# Fitting a minibinder to a bacterial putative pre-16S rRNA nuclease

This site on a bacterial putative pre-16S rRNA nuclease poses a mixed chemical problem. Exposed phenylalanines and isoleucines lie among aspartates and glutamates, spread over strands, a loop and neighbouring helices. A binder has to cover the nonpolar groups while leaving the charged and polar ones with either water or a suitable partner.

Target sequence: MPSPNKNMAQIKQKNQQEENTPGTFLGVDFGKSKIGLAIADEETKIAFSFDTLKNDGEFWKNIKEICKCEGVRMIIVGTPSYDINRDGAEAAGKFAEKMEKETGIGVELEDEMFTTKMAQAGLRERGSKNVSAIDDSAAARIILQSWLDRLG

Starting minibinder, 65 residues: PPPTLEEFIALNLPPSLVGTPEGEALLARIILAWTRHVARRLRWRERKRERREAKRKGIKKPPPQ

Folding the sequences together gives this model.
Amino acid sequence: MPSPNKNMAQIKQKNQQEENTPGTFLGVDFGKSKIGLAIADEETKIAFSFDTLKNDGEFWKNIKEICKCEGVRMIIVGTPSYDINRDGAEAAGKFAEKMEKETGIGVELEDEMFTTKMAQAGLRERGSKNVSAIDDSAAARIILQSWLDRLG
Amino acid sequence: PPPTLEEFIALNLPPSLVGTPEGEALLARIILAWTRHVARRLRWRERKRERREAKRKGIKKPPPQ
């Protein structure tokens, strides 16, 4: 038999959970031929590899659909360090500007130098059994997770 | 193919937290995130498959912008 006090609180919590749809964050590893994607729930802040798309004429249609269907609130685009790869950093910046225009969603750049070193060290220390199985969008996941870890 | 739940846990749960209250809370978040992402990936791949089948069947309309 449920107690009266717990029943009232449980009903209220269930209604709030059904009305609240958590937003997501999208991580992007920009490349000339392929673009890696990762997604994280705002609630859990844990990034997961999502897909790798061709960097072609269909990309912008696909990315708009993903952003709408998954409730993306912020997009994080990886960039090489300006001092190491100026042309790559400028290309990432231009890509980020177009992403914001096409999606209407705010875009931030994340330096790949920090994400690569920290993610590789973390994977080795945690003893992941099958790191290579995550490779197609693994860079995008690493970029997104690095950004999420710095929000705190 | 996506990582298994075990692989995802190993990626996201530091060994130092295993068996602690903080680790149990993080594990719950990891499982929730993994479950949602598996569902997301399946929905997205199915939508791509449906588009490819529509093109193959010759369902042609001027594309929306």

All structures and effects described here are computed predictions, with no experimental test behind them. Each mutant is made from the current lead and compared with it, beginning with the starting design. That design lays its long second helix across the site, with some support from its first.

## 1. L13K

L13K ranks about the same as the starting design, and the edit is not kept. Position 13 lies in the loop between the binder's helices, where neither leucine nor lysine holds a steady contact with the target. Nearby, binder L11 loses its contact with target R141, at no evident cost.

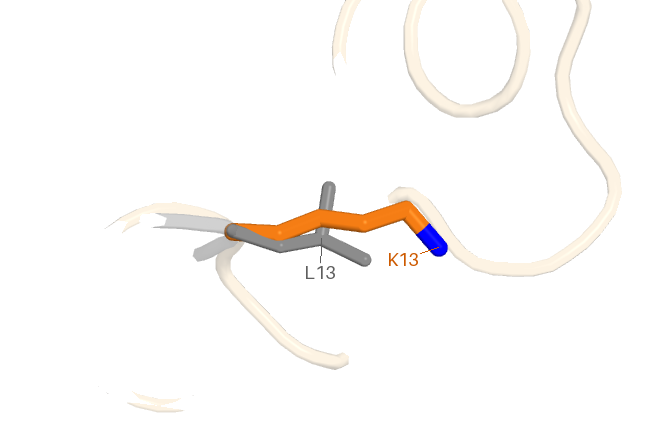
L13K, with the old binder overlaid on the new pose and no target residue near enough to draw; close-ups show the old side chain in gray, the new one in orange and target residues in blue. In every panel, a dashed line is a polar contact in that particular model; the text counts only contacts that most of the models share.

## 2. R41Y

With R41Y, predicted binding is unchanged. The arginine, on helix 2, only grazes target S49 and F50, and the tyrosine finds no lasting contact. An aromatic ring placed near a phenylalanine does not necessarily end up resting against it. The current lead keeps R41.

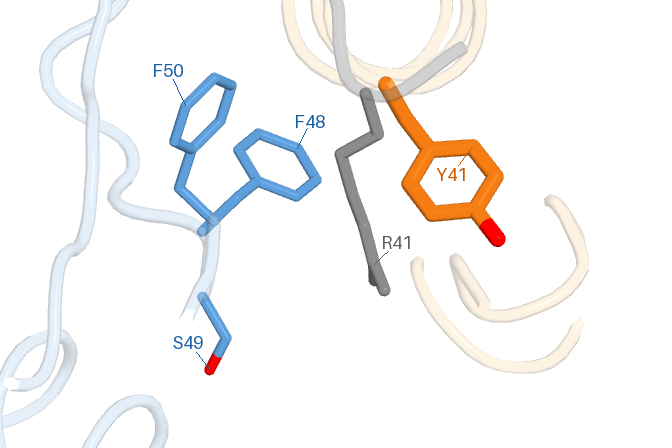
R41Y beside target F48, S49 and F50.

## 3. L11Y

The L11Y mutant scores level with the current lead. On helix 1, leucine rests against target R141, while tyrosine keeps that contact and adds a hydrogen bond to the same residue. The new bond may do little more than replace the bonds both groups would make with water. Leucine stays.

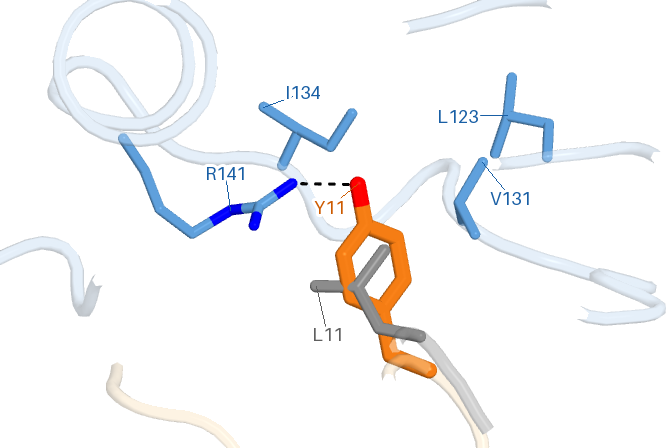
L11Y with target L123, V131, I134 and R141.

## 4. L13Y

L13Y leaves the ranking essentially where it is and is not carried forward. Tyrosine, like leucine and lysine, makes no consistent target contact from this loop, and binder L11 again parts from target R141. With aliphatic, charged and aromatic side chains all faring alike, the position looks permissive.

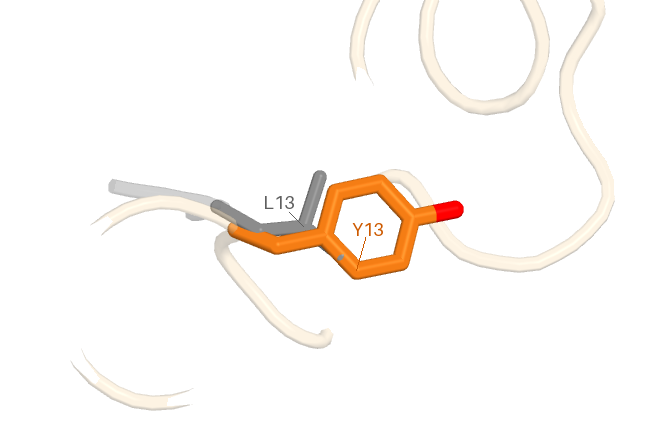
L13Y, with no target residue close enough to show.

## 5. P64R

P64R comes out even with the current lead in the prediction. This residue sits in the binder's C-terminal tail and has no stable target partner as either proline or arginine. Extra positive charge seems to offer little so far from the site's acidic groups, and proline is retained.

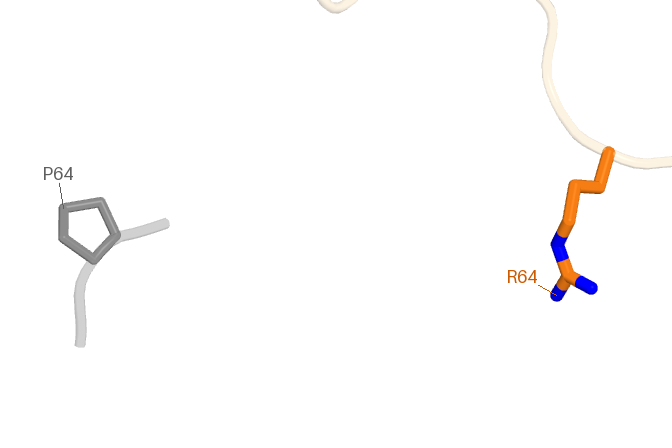
P64R, with the old binder superimposed on the new pose and no target residue within drawing range.

## 6. R45G

Predicted binding holds steady with R45G. Neither residue engages the target from this spot on helix 2, so removing the side chain sacrifices no regular contact. Glycine generally makes a helix less stable, but no such penalty shows in the ranking. The starting design remains the current lead.

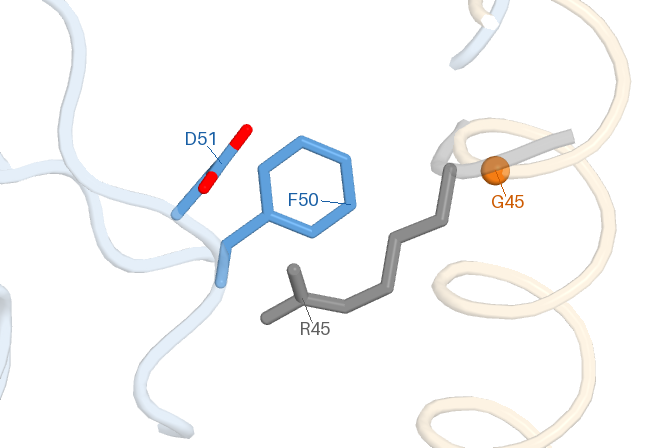
R45G near target F50 and D51.

## 7. R51M

R51M ranks better and becomes the current lead. Toward the far end of helix 2, the arginine forms a hydrogen bond to target N62 and a salt bridge with target E65. Methionine gives up both and simply lies against E65.

The contacts alone do not explain the gain. One possibility is that exposed polar interactions here barely repay the cost of shedding water, while a flexible nonpolar chain can cover the glutamate's carbon atoms. The edit might also ease repulsion along this very basic helix.

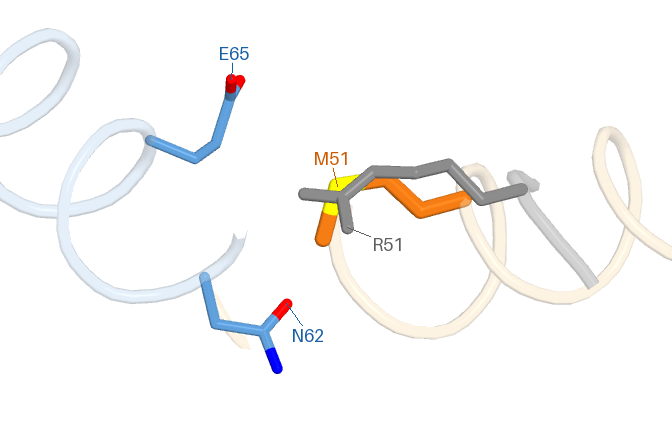
R51M next to target N62 and E65.

## 8. W34Y

W34Y ties with the current lead, which now carries M51. Both tryptophan and tyrosine lean on target F48 from helix 2, suggesting that the smaller aromatic ring covers enough of it. Whether a nonaromatic side chain would serve is left open. W34 is kept.

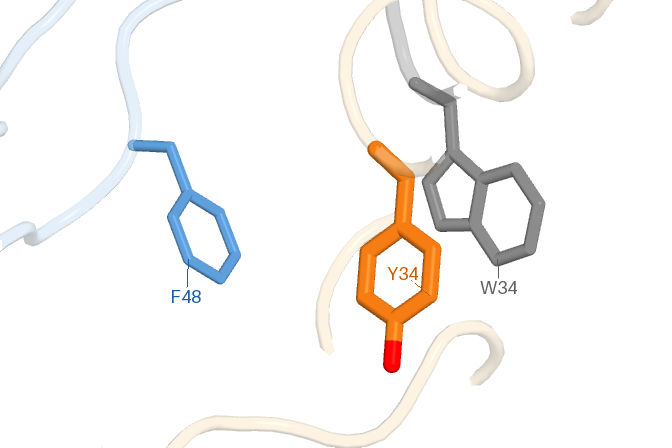
W34Y alongside target F48.

## 9. A33L

A33L scores below the current lead and is dropped. Alanine on helix 2 nestles against target T44, I46 and F48, whereas leucine reaches only T44. Its binder neighbours suffer too: R29 loses its hydrogen bond to the target T44 backbone, I30 leaves target I46, and L32 leaves T44. The likely reason is that the larger side chain props the helix away from the target's loop.

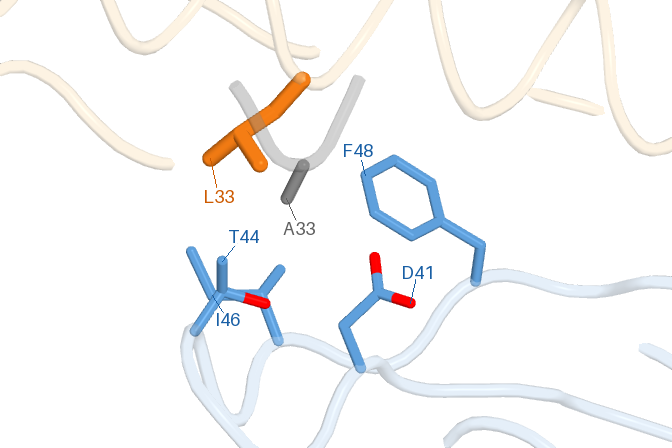
A33L among target D41, T44, I46 and F48.

## 10. V38L

Predicted binding is improved by V38L, which joins R51M in the current lead. Neither valine nor leucine makes a steady target contact in this comparison. The differences appear elsewhere, as binder P2 and P3 settle onto target F48 and binder H37 meets target I39.

The benefit may therefore be indirect. Leucine suits a helix better than β-branched valine does, and it could steady helix 2 or adjust how the rest of the binder sits around it.

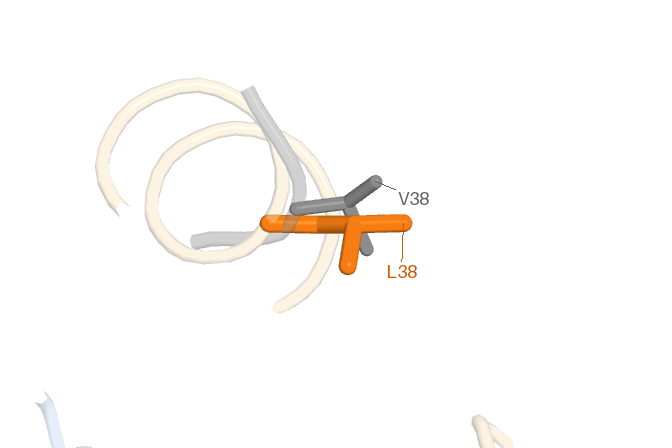
V38L, with no target residue near enough to appear.

## 11. R47N

R47N comes out far behind in the prediction, so arginine stays. From helix 2, R47 lies along target E65 and forms a salt bridge with it, while the shorter, neutral asparagine merely brushes target C69. Binder W44 also loses touch with target N62, M51 with target K61, and P2 with target F48.

Reach and charge are removed together, and asparagine is a poorer helix former, so any of these could contribute. With position 51 already methionine, the edit also leaves E65 without a salt bridge to the binder.

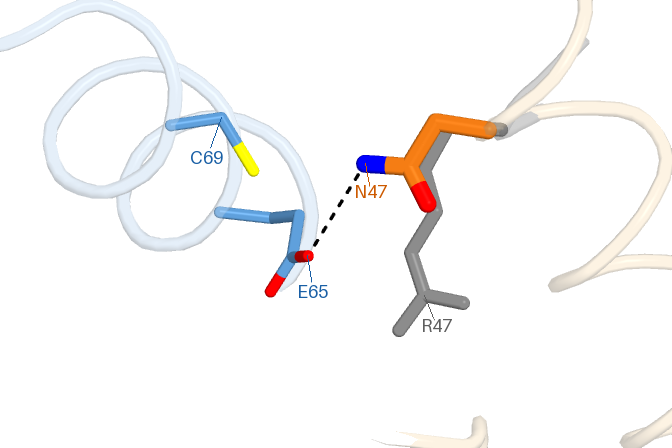
R47N with target E65 and C69.

## 12. R36K

The R36K mutant ranks worse and is set aside. Arginine on helix 2 touches target P22 and pairs with both target D41 and E43, but lysine keeps only the E43 salt bridge. Binder P2 and P3 come off target F48 and H37 off target I39, although A33 gains target F48 and R40 gains target F50.

Since the charge is the same, shape is the probable issue. Arginine's broad guanidinium group can span neighbouring carboxylates more readily than lysine's compact amino group.

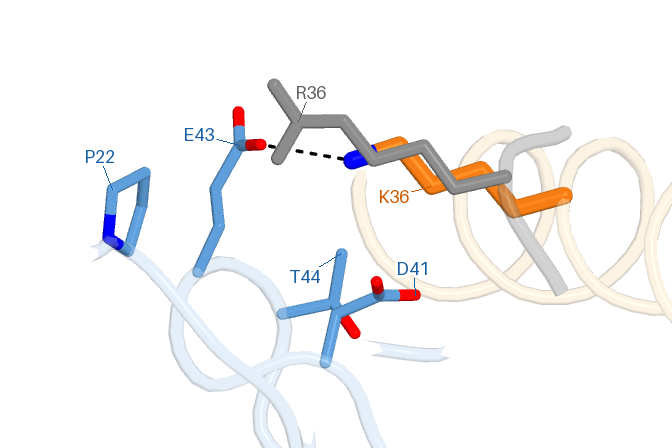
R36K facing target P22, D41, E43 and T44.

## 13. R29M

With R29M, predicted binding is reduced, and the edit is not kept. Arginine, early in helix 2, donates a hydrogen bond to the backbone of target T44. Methionine can rest on T44 but has no equivalent donor. Binder I30 loses target I46, and P2 and P3 lose target F48, while binder A33 picks up F48. The hydrogen bond may help hold this end of the helix against the target's loop.

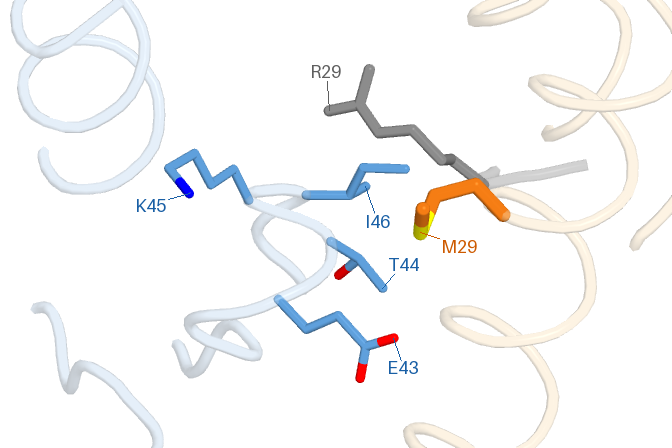
R29M beside target E43, T44, K45 and I46.

## 14. R29L

R29L scores below the current lead, leaving arginine in place. Leucine lacks the backbone hydrogen bond and only skims target E43 and T44, and the surrounding contacts shift just as they do with methionine. That two differently shaped nonpolar residues fall short points to a need for arginine's polar tip, though its charge and its hydrogen bonding are not separated here.

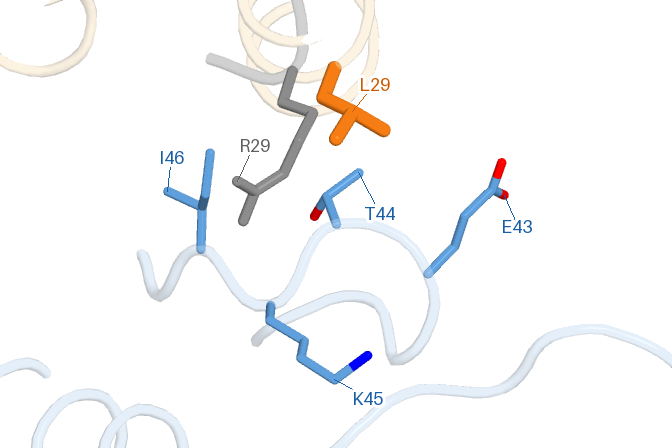
R29L with target E43, T44, K45 and I46.

## 15. E7F

E7F makes no appreciable difference to the ranking. Neither glutamate nor phenylalanine holds onto the target from this helix 1 position. Elsewhere, binder R29 and A33 gain packing against target T44 and F48 respectively, while P2 and P3 lose target F48 and F8 loses target I46. These shifts may cancel or simply matter little. The current lead retains E7.

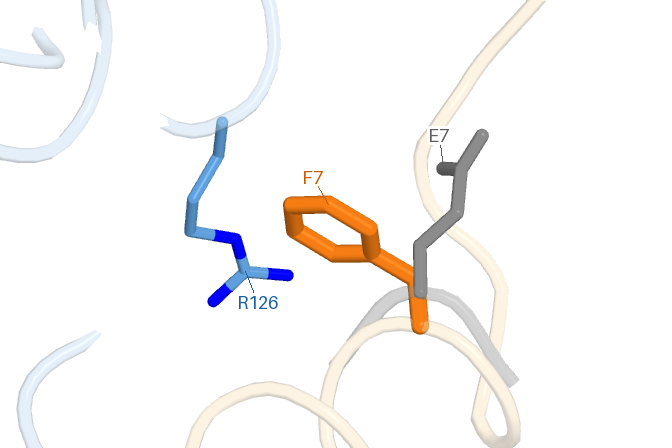
E7F near target R126.

## 16. W44T

W44T ranks far worse and is discarded. From helix 2, tryptophan stretches across target F50 and D51 on a strand and N62, E65 and I66 on a helix, and it also hydrogen-bonds to D51. Threonine makes only glancing contact with target F50 and E70. Binder P2 and P3 slip off target F48 and H37 off target I39, though binder A33 gains F48.

The indole offers a wide flat surface together with a hydrogen bond donor, which appears well matched to this partly oily, partly acidic patch. Threonine is much too small to cover it.

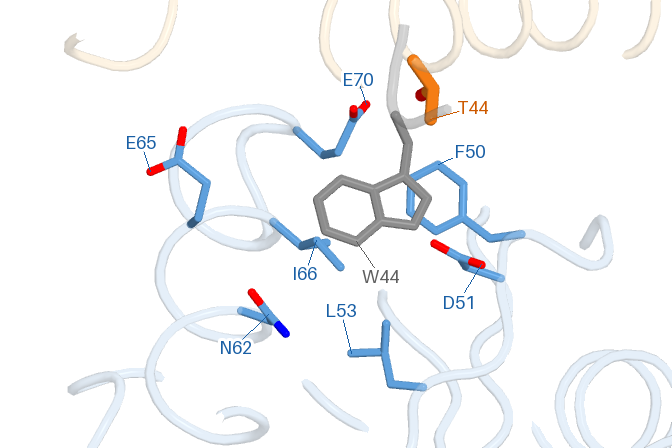
W44T amid target F50, D51, L53, N62, E65, I66 and E70.

## 17. H37N

H37N comes out ahead in the prediction and is added to the current lead. Histidine, in the middle of helix 2, contacts target I39, A40 and F48 and hydrogen-bonds to the backbone of target I46. Asparagine preserves that bond and the I39 and F48 contacts but gives up A40, and binder P2 leaves F48.

No new contact accounts for the improvement. The smaller amide may make the same backbone bond with better geometry or less crowding.

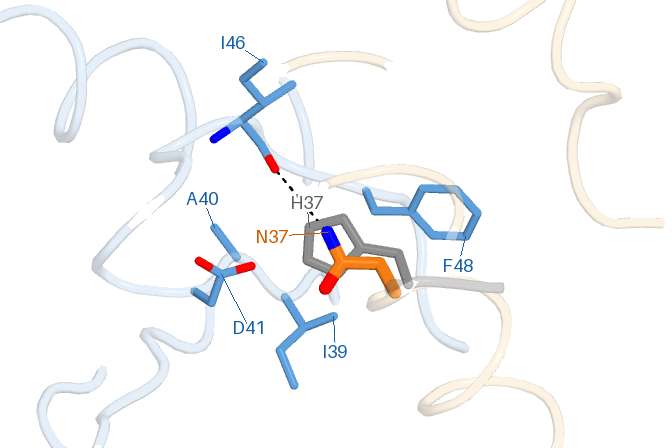
H37N with target I39, A40, D41, I46 and F48.

## 18. A33N

Predicted binding is reduced with A33N, so alanine remains. Asparagine keeps alanine's contacts with target T44 and I46 and adds hydrogen bonds to T44 and the I46 backbone. However, binder N37, a helical turn away, loses its own bond to that backbone.

The asparagines may be competing for the same partner. Taken with A33L, this suggests a position with little room for a larger side chain, whether polar or nonpolar.

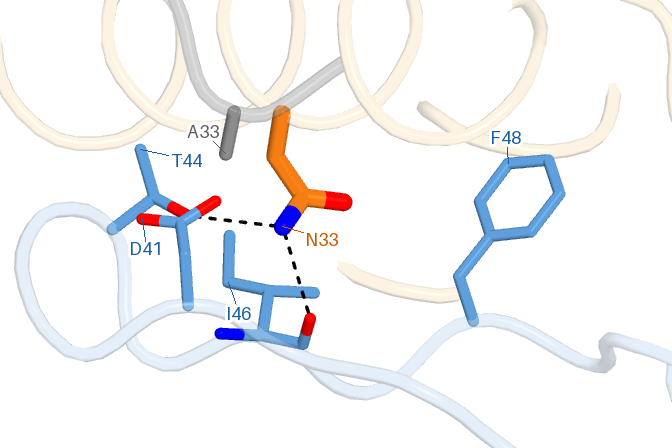
A33N beside target D41, T44, I46 and F48.

## 19. I30H

I30H scores far below the current lead and is not adopted. Both side chains touch target I46 from helix 2, but with histidine, binder P3 loses target F48, L11 loses target R141 and N37 loses target I39. New packing of binder R29 on target T44 and A33 on target F48 does not compensate.

A flat, polar imidazole is probably a poor substitute for isoleucine against this aliphatic surface. The scattered losses suggest that it may also disturb the binder's own packing or its seating on the target.

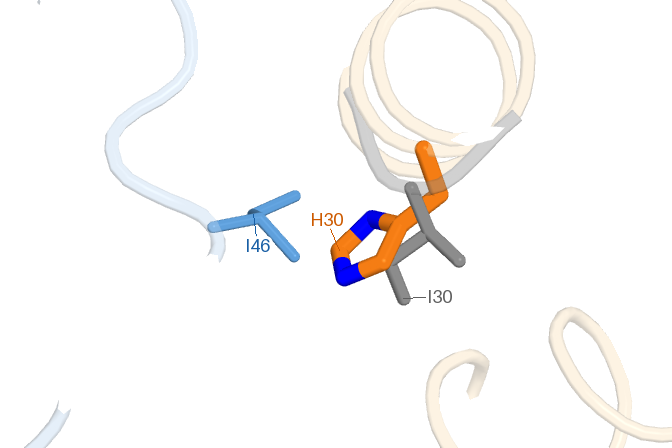
I30H next to target I46.

## The resulting design

The best design overall is mutant 17, which carries R51M, V38L and H37N. It ranks far better than the start, and its interface is predicted with confidence.

Final sequence: PPPTLEEFIALNLPPSLVGTPEGEALLARIILAWTRNLARRLRWRERKREMREAKRKGIKKPPPQ

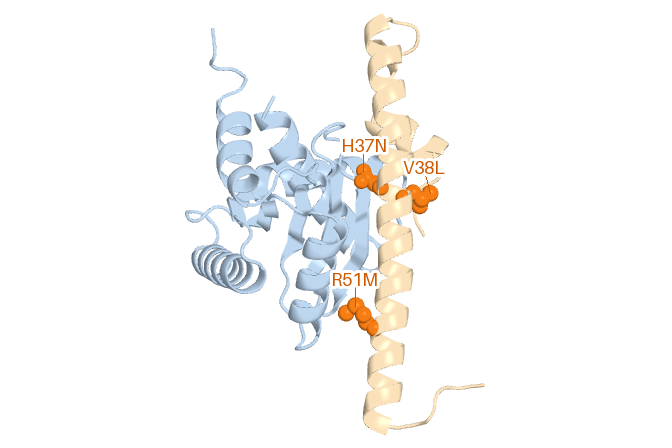
The whole final complex, with the target in pale blue, the binder in pale orange and the side chains that differ from the start as orange spheres.

## What this target wants from a binder

Around target T44, I46 and F48, the predictions favor a closely seated helix that combines nonpolar packing with hydrogen bonds to the target backbone. On the binder, that means arginine at 29, aliphatic isoleucine at 30, a small alanine at 33 and a compact amide at 37, with either tryptophan or tyrosine at 34. Leucine is preferred to valine at 38, and it reaches target F48 in the final model.

Across the acidic surface, they favor a large indole at binder position 44, arginine at 36 to span target D41 and E43, and arginine at 47 against target E65, although the final model shows that last pair packing without a salt bridge. Binder R40, R43 and K48 also pair with target carboxylates, but no mutant probes them. Positive charge is not preferred everywhere: at 51, methionine lying against target K61 and E65 ranks above arginine.

The edits most worth avoiding, going by the predictions, are shrinking W44, shortening and neutralizing R47, and putting a polar ring at 30. Enlarging A33, making position 29 nonpolar and swapping R36 for lysine also lose ground. The substitutions tried at binder positions 7, 11, 13, 41, 45 and 64 change little, though R41 engages target F48, F50 and the S49 backbone in the final model and may be less tolerant there.